Interviewer: The target is a bacterial core-binding (CB) domain-containing protein: MNNEQQQRSDYLYEQHVTHLTLQGKRPATIDGYSRALRRITHHLDKSPDTLTTDDLKRYFAQLIKTHSWSTVRIVRIVRNGLQFFFKHVLQRGWER

The starting design is an antibody Fv, numbered sequentially along each chain: VH: EVTLKESGPALVKPTQTLTLTCTFSGFSLTSVFFEAGWIRQPPGKALEWLANIIFKDNTLYNPSLKNRLTISKDTSKNQVVLTMTNMDPVDTATYYCARETLFGFDVWGQGTMVTVSS VL: DIQMTQSPSSLSASVGDRVTITCLASEDIFNYLAWYQQKPGKAPKLLIYAADKLESGVPSRFSGSGSGTDYTLTISSLQPEDFATYYCQQDLSRPLTFGGGTKVEIK

Predicted structure:
Amino acid sequence: MNNEQQQRSDYLYEQHVTHLTLQGKRPATIDGYSRALRRITHHLDKSPDTLTTDDLKRYFAQLIKTHSWSTVRIVRIVRNGLQFFFKHVLQRGWER
Amino acid sequence: EVTLKESGPALVKPTQTLTLTCTFSGFSLTSVFFEAGWIRQPPGKALEWLANIIFKDNTLYNPSLKNRLTISKDTSKNQVVLTMTNMDPVDTATYYCARETLFGFDVWGQGTMVTVSS
Amino acid sequence: DIQMTQSPSSLSASVGDRVTITCLASEDIFNYLAWYQQKPGKAPKLLIYAADKLESGVPSRFSGSGSGTDYTLTISSLQPEDFATYYCQQDLSRPLTFGGGTKVEIK
């Protein structure tokens, strides 16, 4: 990502945490959801507002393929954090 | 270049409260994504995570040190502060501050040795 | 809590040797594992992050591998400056936890 994309991403990450905080989420939940979003966008080298359904399907498919069924727990954490981000920060629907 | 330096007492008596300060140079603590923490190492033993301050000033603590720890930051002084209550000889260790990234602690202070004894 | 078990606790090796250190997590940590080098009297230094990514400025003779619960740090050709203690750390969840360390000594 270039500097403009990074500045946009940093703003969106801040909004994510701000919305989680305003909804009274516990610090551990804020940490888990925030790190999940930042880690997936770092892996994909994309700004969080440019994530597509296909990006996420490929990421989760690769994650499940390389790990055991215990991956379901981490997938749930990542999904819940992303669903919150899309709903409250980007104001978009999330179907997965 | 980012550097961190710990400061505080070298000797503390049992039951006293320890206050350690970590001073950052080359990096502003006003960054939203500033994250840092404290790790200790008893002589000859493994590293133990104590506490982190993460962005938006949220704090996380090692539950094994239940209610003994407080971490805070002072952006005007570019410092992170750890307070640990009710010190005991088993708390004798080198205390490190370190900057946290998404993937670990990438910059560490030199450490400060704290001895707890009568 | 995720427990990290390092092996061996110590080893003796000669300059030029290939050294392998292992780290076992008590549950899947999804490659969120860091390796640190610590020399006596000094702070730890980050070598490897995300299981297999080399930190900037770290020599390429260091490499990390593994997945799931089993992770490995390899030094392909041991150098005099590599005699140190090495720690793994899981970075998946709090509390953050470290392995017990592996001391690499000159033979």

How does it sit?

Designer: Every structure and effect on binding here is a computed best guess, not a measurement. The antibody lies across a mostly helical surface. Heavy Glu35, heavy Glu100 and light Asp91 form salt bridges with a patch made of target Arg35, Arg38 and Arg39, while light Arg94 pairs with target Asp31. On one side, heavy Val32, Phe33 and Phe55 cover the target helix from Asp10 to Val17. On the other, light Phe30 and Leu92 meet target Ile74.

Interviewer: Tighter or looser binding after heavy Phe55→Gln?

Designer: Neither, really, as predicted. Glutamine rests against target Val17 as the ring does, so that contact seems not to require an aromatic. Heavy Phe103 loses touch with target Arg39. The start remains the working design.

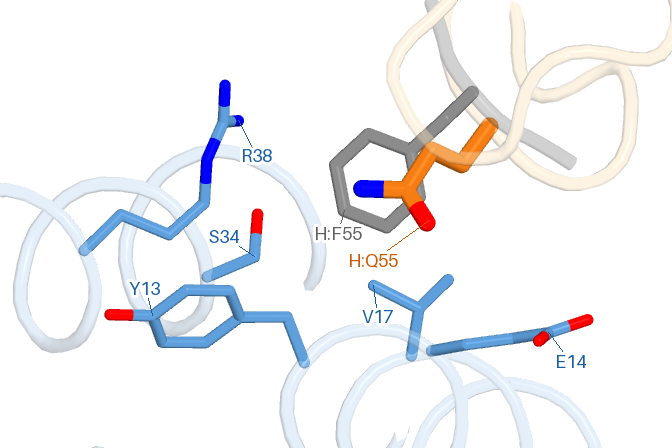
Heavy Phe55→Gln, with the old side chain gray, the new one orange, and target residues including Glu14 and Val17 blue. Only one of the repeated predictions is pictured each time, with dashes for its possible hydrogen bonds; the discussion ignores those that don't recur across predictions.

Interviewer: True or false: light Arg94→Tyr would favor binding.

Designer: False; it is predicted to disfavor binding strongly. Tyrosine cannot replace arginine's salt bridge to target Asp31. That is a plausible cause, though this mutant cannot be placed reliably on the target.

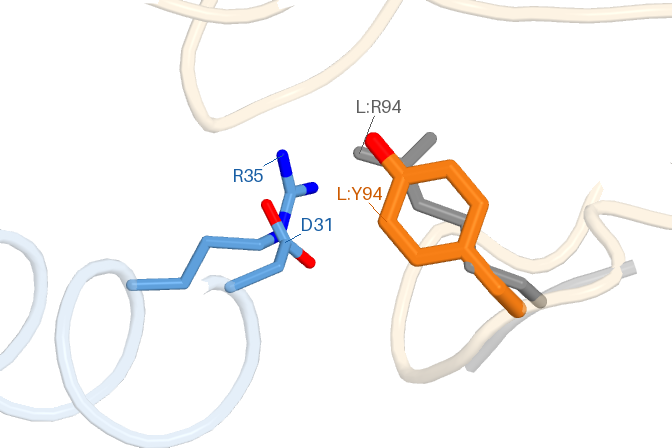
Light Arg94→Tyr beside target Asp31 and Arg35.

Interviewer: Would you expect light Arg94→Ala to destabilise the complex?

Designer: Yes, the modelled complex is less stable. Alanine has neither the reach nor the charge to pair with target Asp31. The pose is again uncertain, so that explanation is an inference. Arginine stays.

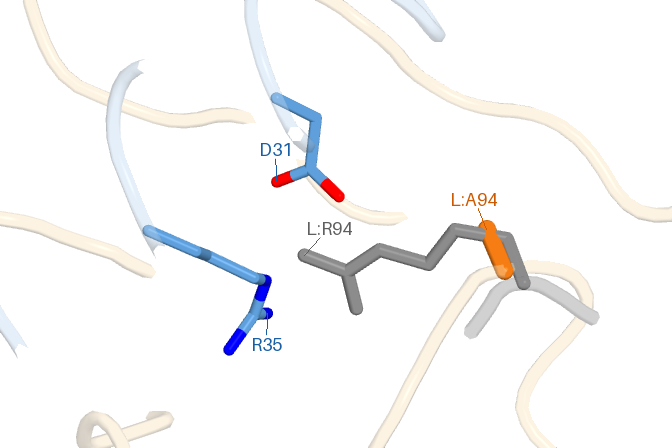
Light Arg94→Ala with target Asp31 and Arg35.

Interviewer: Does light Tyr32→Asp reduce the hold on the target?

Designer: Yes, the predicted hold is greatly reduced. Tyrosine lies against target Arg39. An acid might look a natural partner for arginine, but aspartate is much shorter and lacks the ring's broad face. Losing that surface may be the trouble, although there is no dependable pose to confirm it.

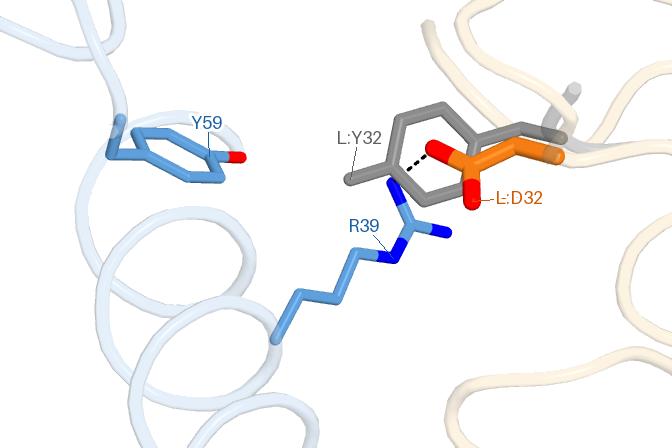
Light Tyr32→Asp near target Arg39 and Tyr59.

Interviewer: Does light Ser93→Phe compromise recognition?

Designer: No, predicted recognition improves greatly. Serine makes no lasting contact, whereas phenylalanine settles against target Trp69, Ser70, Arg73 and Ile74. The ring probably buries a partly nonpolar surface that serine leaves uncovered. Light Glu27 also gains contact with target Trp69, including a hydrogen bond. This mutant becomes the working design.

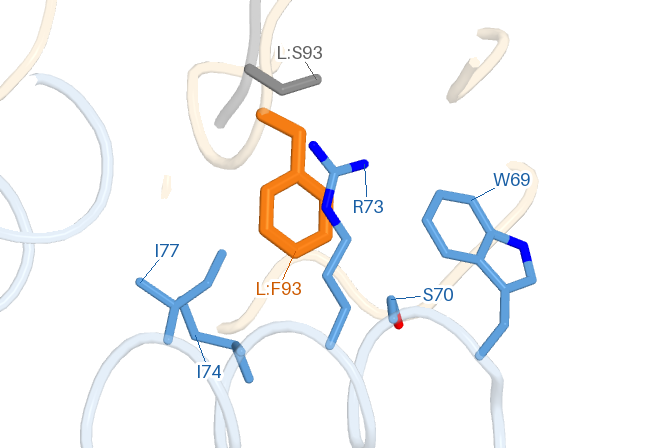
Light Ser93→Phe among target Trp69, Ser70, Arg73 and Ile74.

Interviewer: Light Leu92→Val: keep or toss, binding-wise?

Designer: Toss; computed binding worsens. Leucine sits against target Ile74, while valine only grazes it and target Arg39. Both side chains are hydrophobic, so the shorter reach is the likely problem. Light Glu27 also trades its hydrogen bond to target Trp69 for a salt bridge with target Arg73.

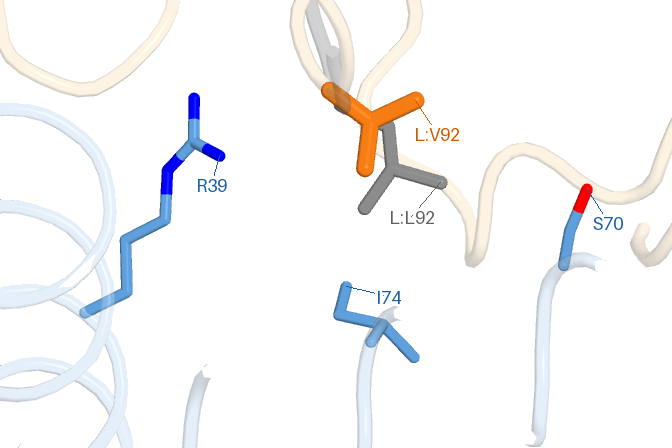
Light Leu92→Val with target Arg39, Ser70 and Ile74.

Interviewer: Tighter or looser after heavy Phe33→Tyr?

Designer: Tighter, by prediction. The ring keeps its contacts with target Asp10 and Tyr13, now meets target Arg38, and adds a hydrogen bond to that aspartate. The hydroxyl plausibly helps by supplying a polar partner without sacrificing ring surface. Among other shifts, heavy Asn58 gains a hydrogen bond to the backbone of target Pro27, and light Asp91 loses its salt bridge with target Arg39. The swap joins light Phe93 in the working design.

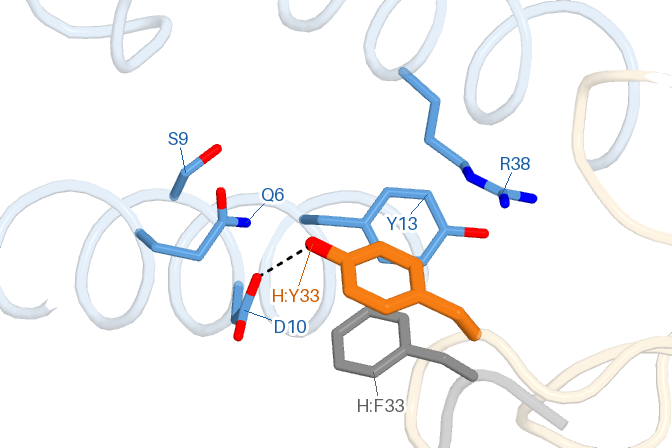
Heavy Phe33→Tyr beside target Asp10, Tyr13 and Arg38.

Interviewer: True or false: light Leu92→Ala would favor binding.

Designer: False; it is expected to disfavor binding. The contact with target Ile74 disappears, as does the backbone hydrogen bond to target Arg39, which alanine merely brushes. Heavy Leu102 and light Asp91 pick up bonds to that arginine, apparently without making up the loss. As with valine, the side chain seems too short, so leucine stays.

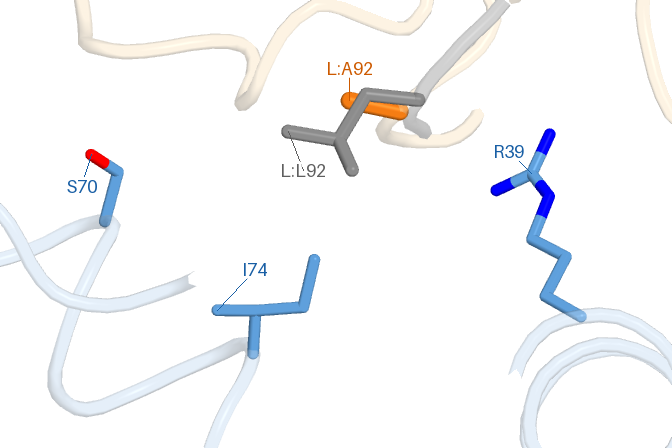
Light Leu92→Ala near target Arg39, Ser70 and Ile74.

Interviewer: Would you expect heavy Thr59→Asn to destabilise the complex?

Designer: No, modelled stability stays about the same. Either residue only skims target Pro27, so there is probably little to gain or lose. The working design keeps threonine.

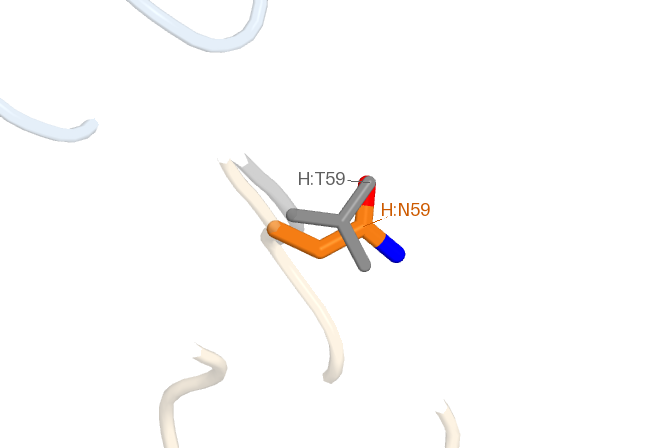
Heavy Thr59→Asn, with no target residue close enough to draw.

Interviewer: Does heavy Asn58→Tyr weaken the hold?

Designer: No, the predicted hold is essentially unaffected. Both residues lie against target Pro27 and Ile30. Asparagine hydrogen-bonds to that proline's backbone, while the longer tyrosine reaches target Thr21 and bonds there instead. It looks like an even exchange, and the swap is not carried forward.

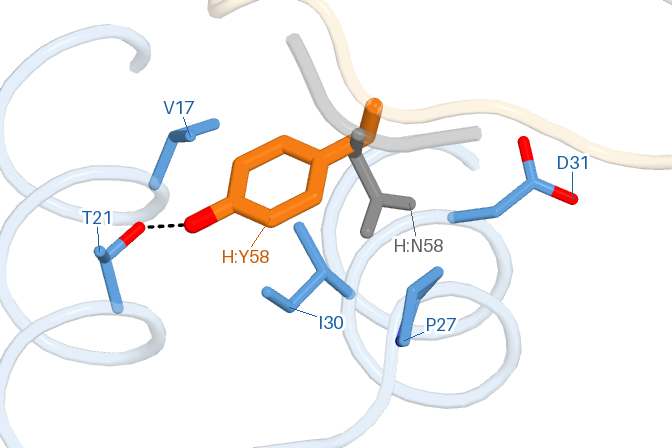
Heavy Asn58→Tyr with target Thr21, Pro27 and Ile30.

Interviewer: Does light Phe30→Tyr compromise recognition?

Designer: No, computed recognition is about the same. The ring still meets target Leu63, Thr71 and Ile74, and exchanges target Ser70 for Lys65. It adds hydrogen bonds to target Thr71 and the Leu63 backbone, while heavy Glu100 and light Asp91 gain salt bridges to target Arg35. The contacts don't explain the lack of benefit, though new polar bonds often just replace bonds to water. Phenylalanine stays.

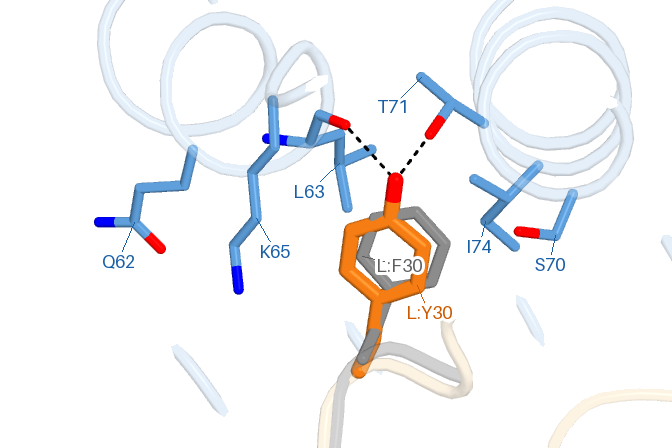
Light Phe30→Tyr among target Leu63, Lys65, Thr71 and Ile74.

Interviewer: Heavy Ser31→Asn: keep or toss?

Designer: Toss; predicted binding worsens. Neither residue touches the target consistently, so direct contacts cannot account for it. Nearby, heavy Tyr33 loses contact with target Arg38. Light Asp28 also loses its hydrogen bond to target Thr66, and the bonds around target Arg39 reshuffle, so the effect may be indirect.

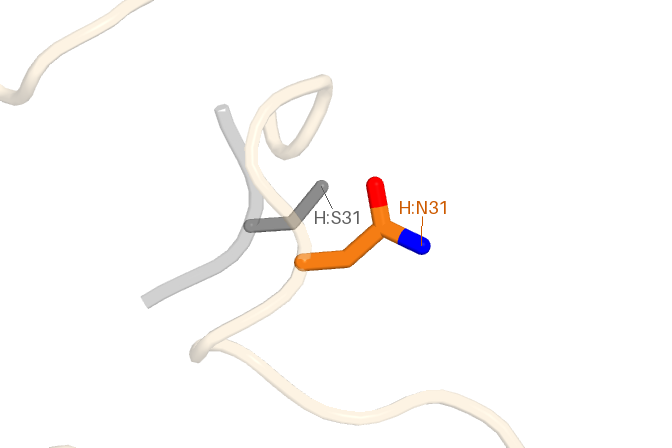
Heavy Ser31→Asn, with no target residue near enough to show.

Interviewer: Tighter or looser after heavy Ile54→Met?

Designer: Tighter, as modelled. Isoleucine hardly reaches target Asp31 and Ser34, whereas methionine makes real contact with target Val17. Its longer, flexible side chain probably suits that nonpolar partner. Heavy Leu102 also gains contact with target His42, though heavy Glu35 comes near the like charge of target Asp31. The working design takes methionine alongside heavy Tyr33 and light Phe93.

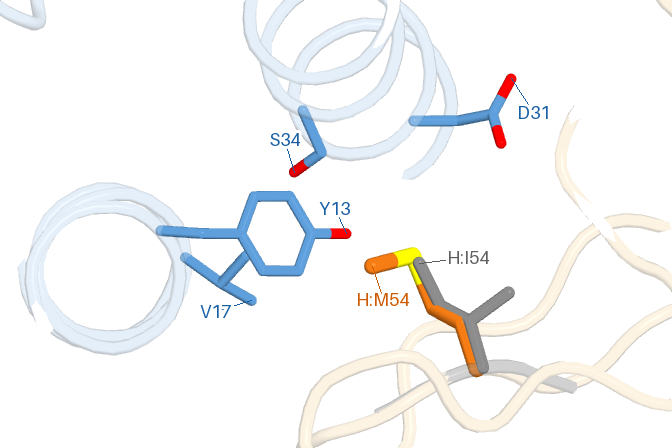
Heavy Ile54→Met with target Tyr13, Val17, Asp31 and Ser34.

Interviewer: True or false: in this working design, light Arg94→Tyr would favor binding.

Designer: False; predicted binding falls sharply here too. This time the ring can be placed, against target Asp31 and Arg35, but the salt bridge to the aspartate is gone. Heavy Glu35 also loses its bridge to target Arg38, and heavy Val32 its contact with target Tyr13. Surface contact seems a poor substitute for the charge pair.

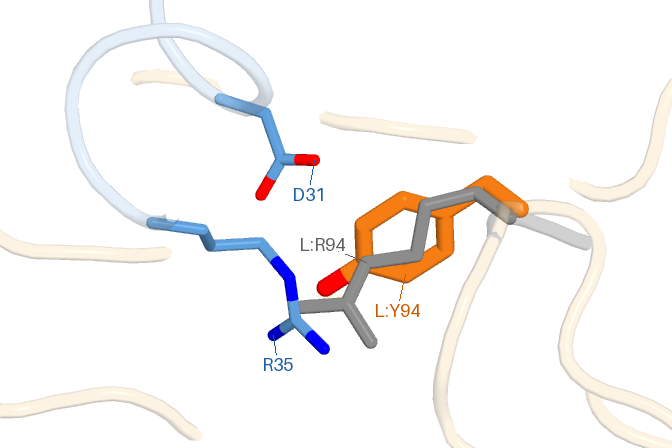
Light Arg94→Tyr next to target Asp31 and Arg35.

Interviewer: Would you expect light Arg94→Phe to destabilise the complex?

Designer: Yes, the complex is expected to be far less stable. Like tyrosine, phenylalanine leans against target Asp31 and Arg35 without a salt bridge, and heavy Glu35 again loses its pairing with target Arg38. That suggests tyrosine's hydroxyl is not the cause.

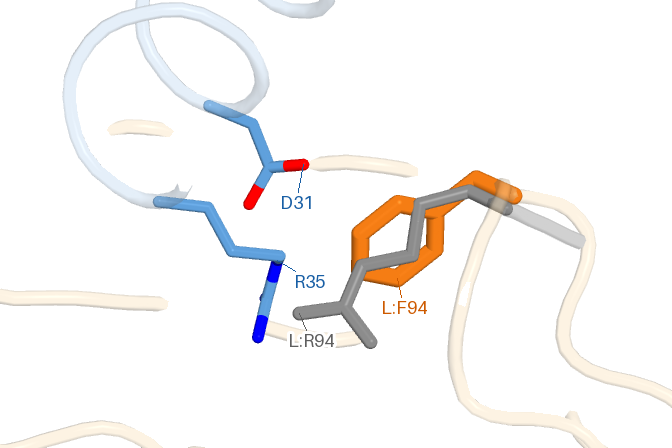
Light Arg94→Phe beside target Asp31 and Arg35.

Interviewer: Does light Arg94→Val reduce the hold?

Designer: Yes, the computed hold is much weaker, and no trustworthy pose emerges. Valine removes a positive charge near target Arg35, which might ease repulsion, but losing the partner for target Asp31 presumably matters more.

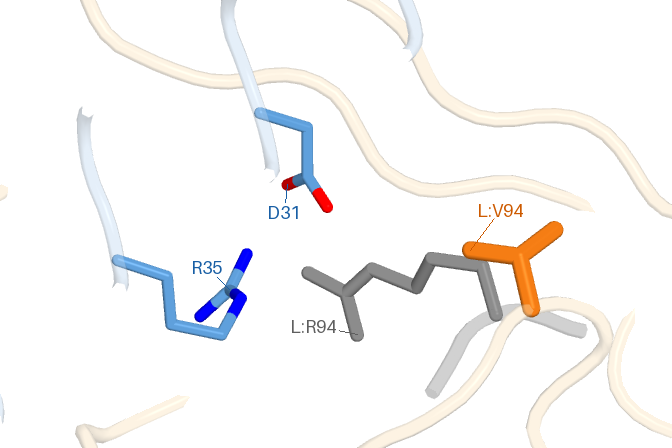
Light Arg94→Val laid onto the earlier design's pose, with target Asp31 and Arg35.

Interviewer: Does light Arg94→Asn compromise recognition?

Designer: Yes, predicted recognition suffers badly. Asparagine can donate hydrogen bonds, but it is short and neutral, so polarity alone appears insufficient opposite target Asp31. Its own contacts are too uncertain to describe. The working design keeps arginine.

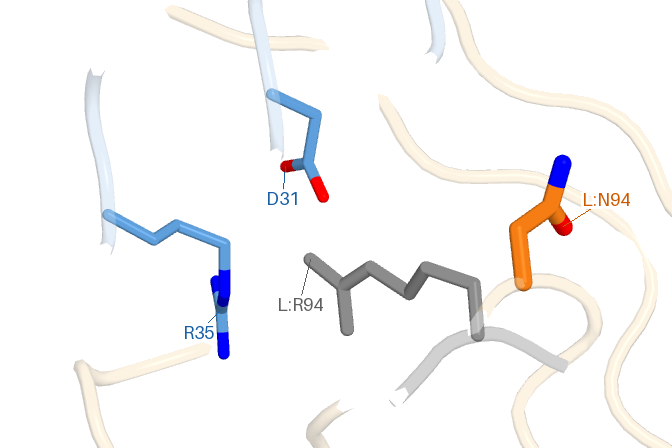
Light Arg94→Asn near target Asp31 and Arg35.

Interviewer: Heavy Thr59→Val: keep or toss?

Designer: Either; predicted binding is about unchanged. Valine replaces threonine's hydroxyl with a methyl group and makes the same glancing contact with target Pro27. Polarity seems to matter little at this edge, and threonine stays.

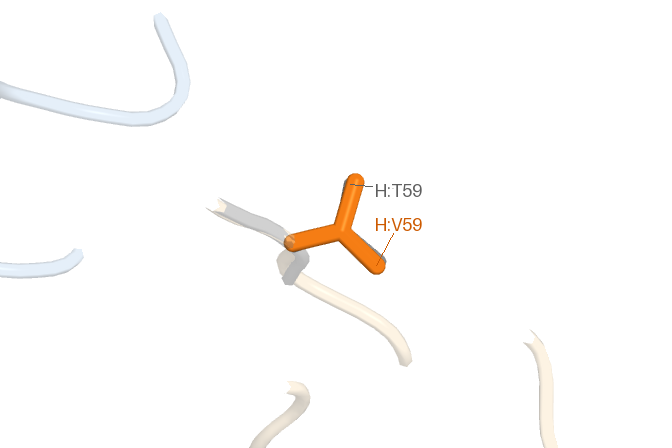
Heavy Thr59→Val, with no target residue within drawing range.

Interviewer: Which design ranks best overall?

Designer: The one carrying light Ser93→Phe + heavy Phe33→Tyr + heavy Ile54→Met. It is predicted to bind far better than the start, with a confidently modelled interface. Its sequence is: VH: EVTLKESGPALVKPTQTLTLTCTFSGFSLTSVYFEAGWIRQPPGKALEWLANIMFKDNTLYNPSLKNRLTISKDTSKNQVVLTMTNMDPVDTATYYCARETLFGFDVWGQGTMVTVSS VL: DIQMTQSPSSLSASVGDRVTITCLASEDIFNYLAWYQQKPGKAPKLLIYAADKLESGVPSRFSGSGSGTDYTLTISSLQPEDFATYYCQQDLFRPLTFGGGTKVEIK

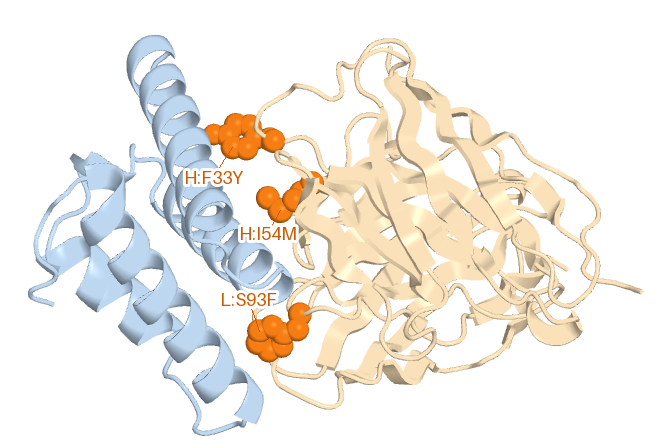
The whole final complex, with the target pale blue, the binder pale orange, and side chains that differ from the start as orange spheres.

Interviewer: What does this target want from a binder?

Designer: The predictions favor side chains that reach its nonpolar patches: phenylalanine at light 93 and leucine at light 92 around target Ile74, and methionine at heavy 54 against target Val17. They also favor tyrosine at heavy 33 to bond with target Asp10, tyrosine at light 32 against target Arg39, and arginine at light 94 to pair with target Asp31. Heavy Glu35 bridges target Arg35 and Arg38, though no mutant tests it. Heavy 55, 58 and 59 and light 30 tolerate the swaps tried, without gain.

The predictions argue against shortening light Leu92, putting aspartate at light 32, or putting asparagine at heavy 31. Most consistently, they argue against replacing light Arg94 with a neutral residue, whether small, polar or aromatic.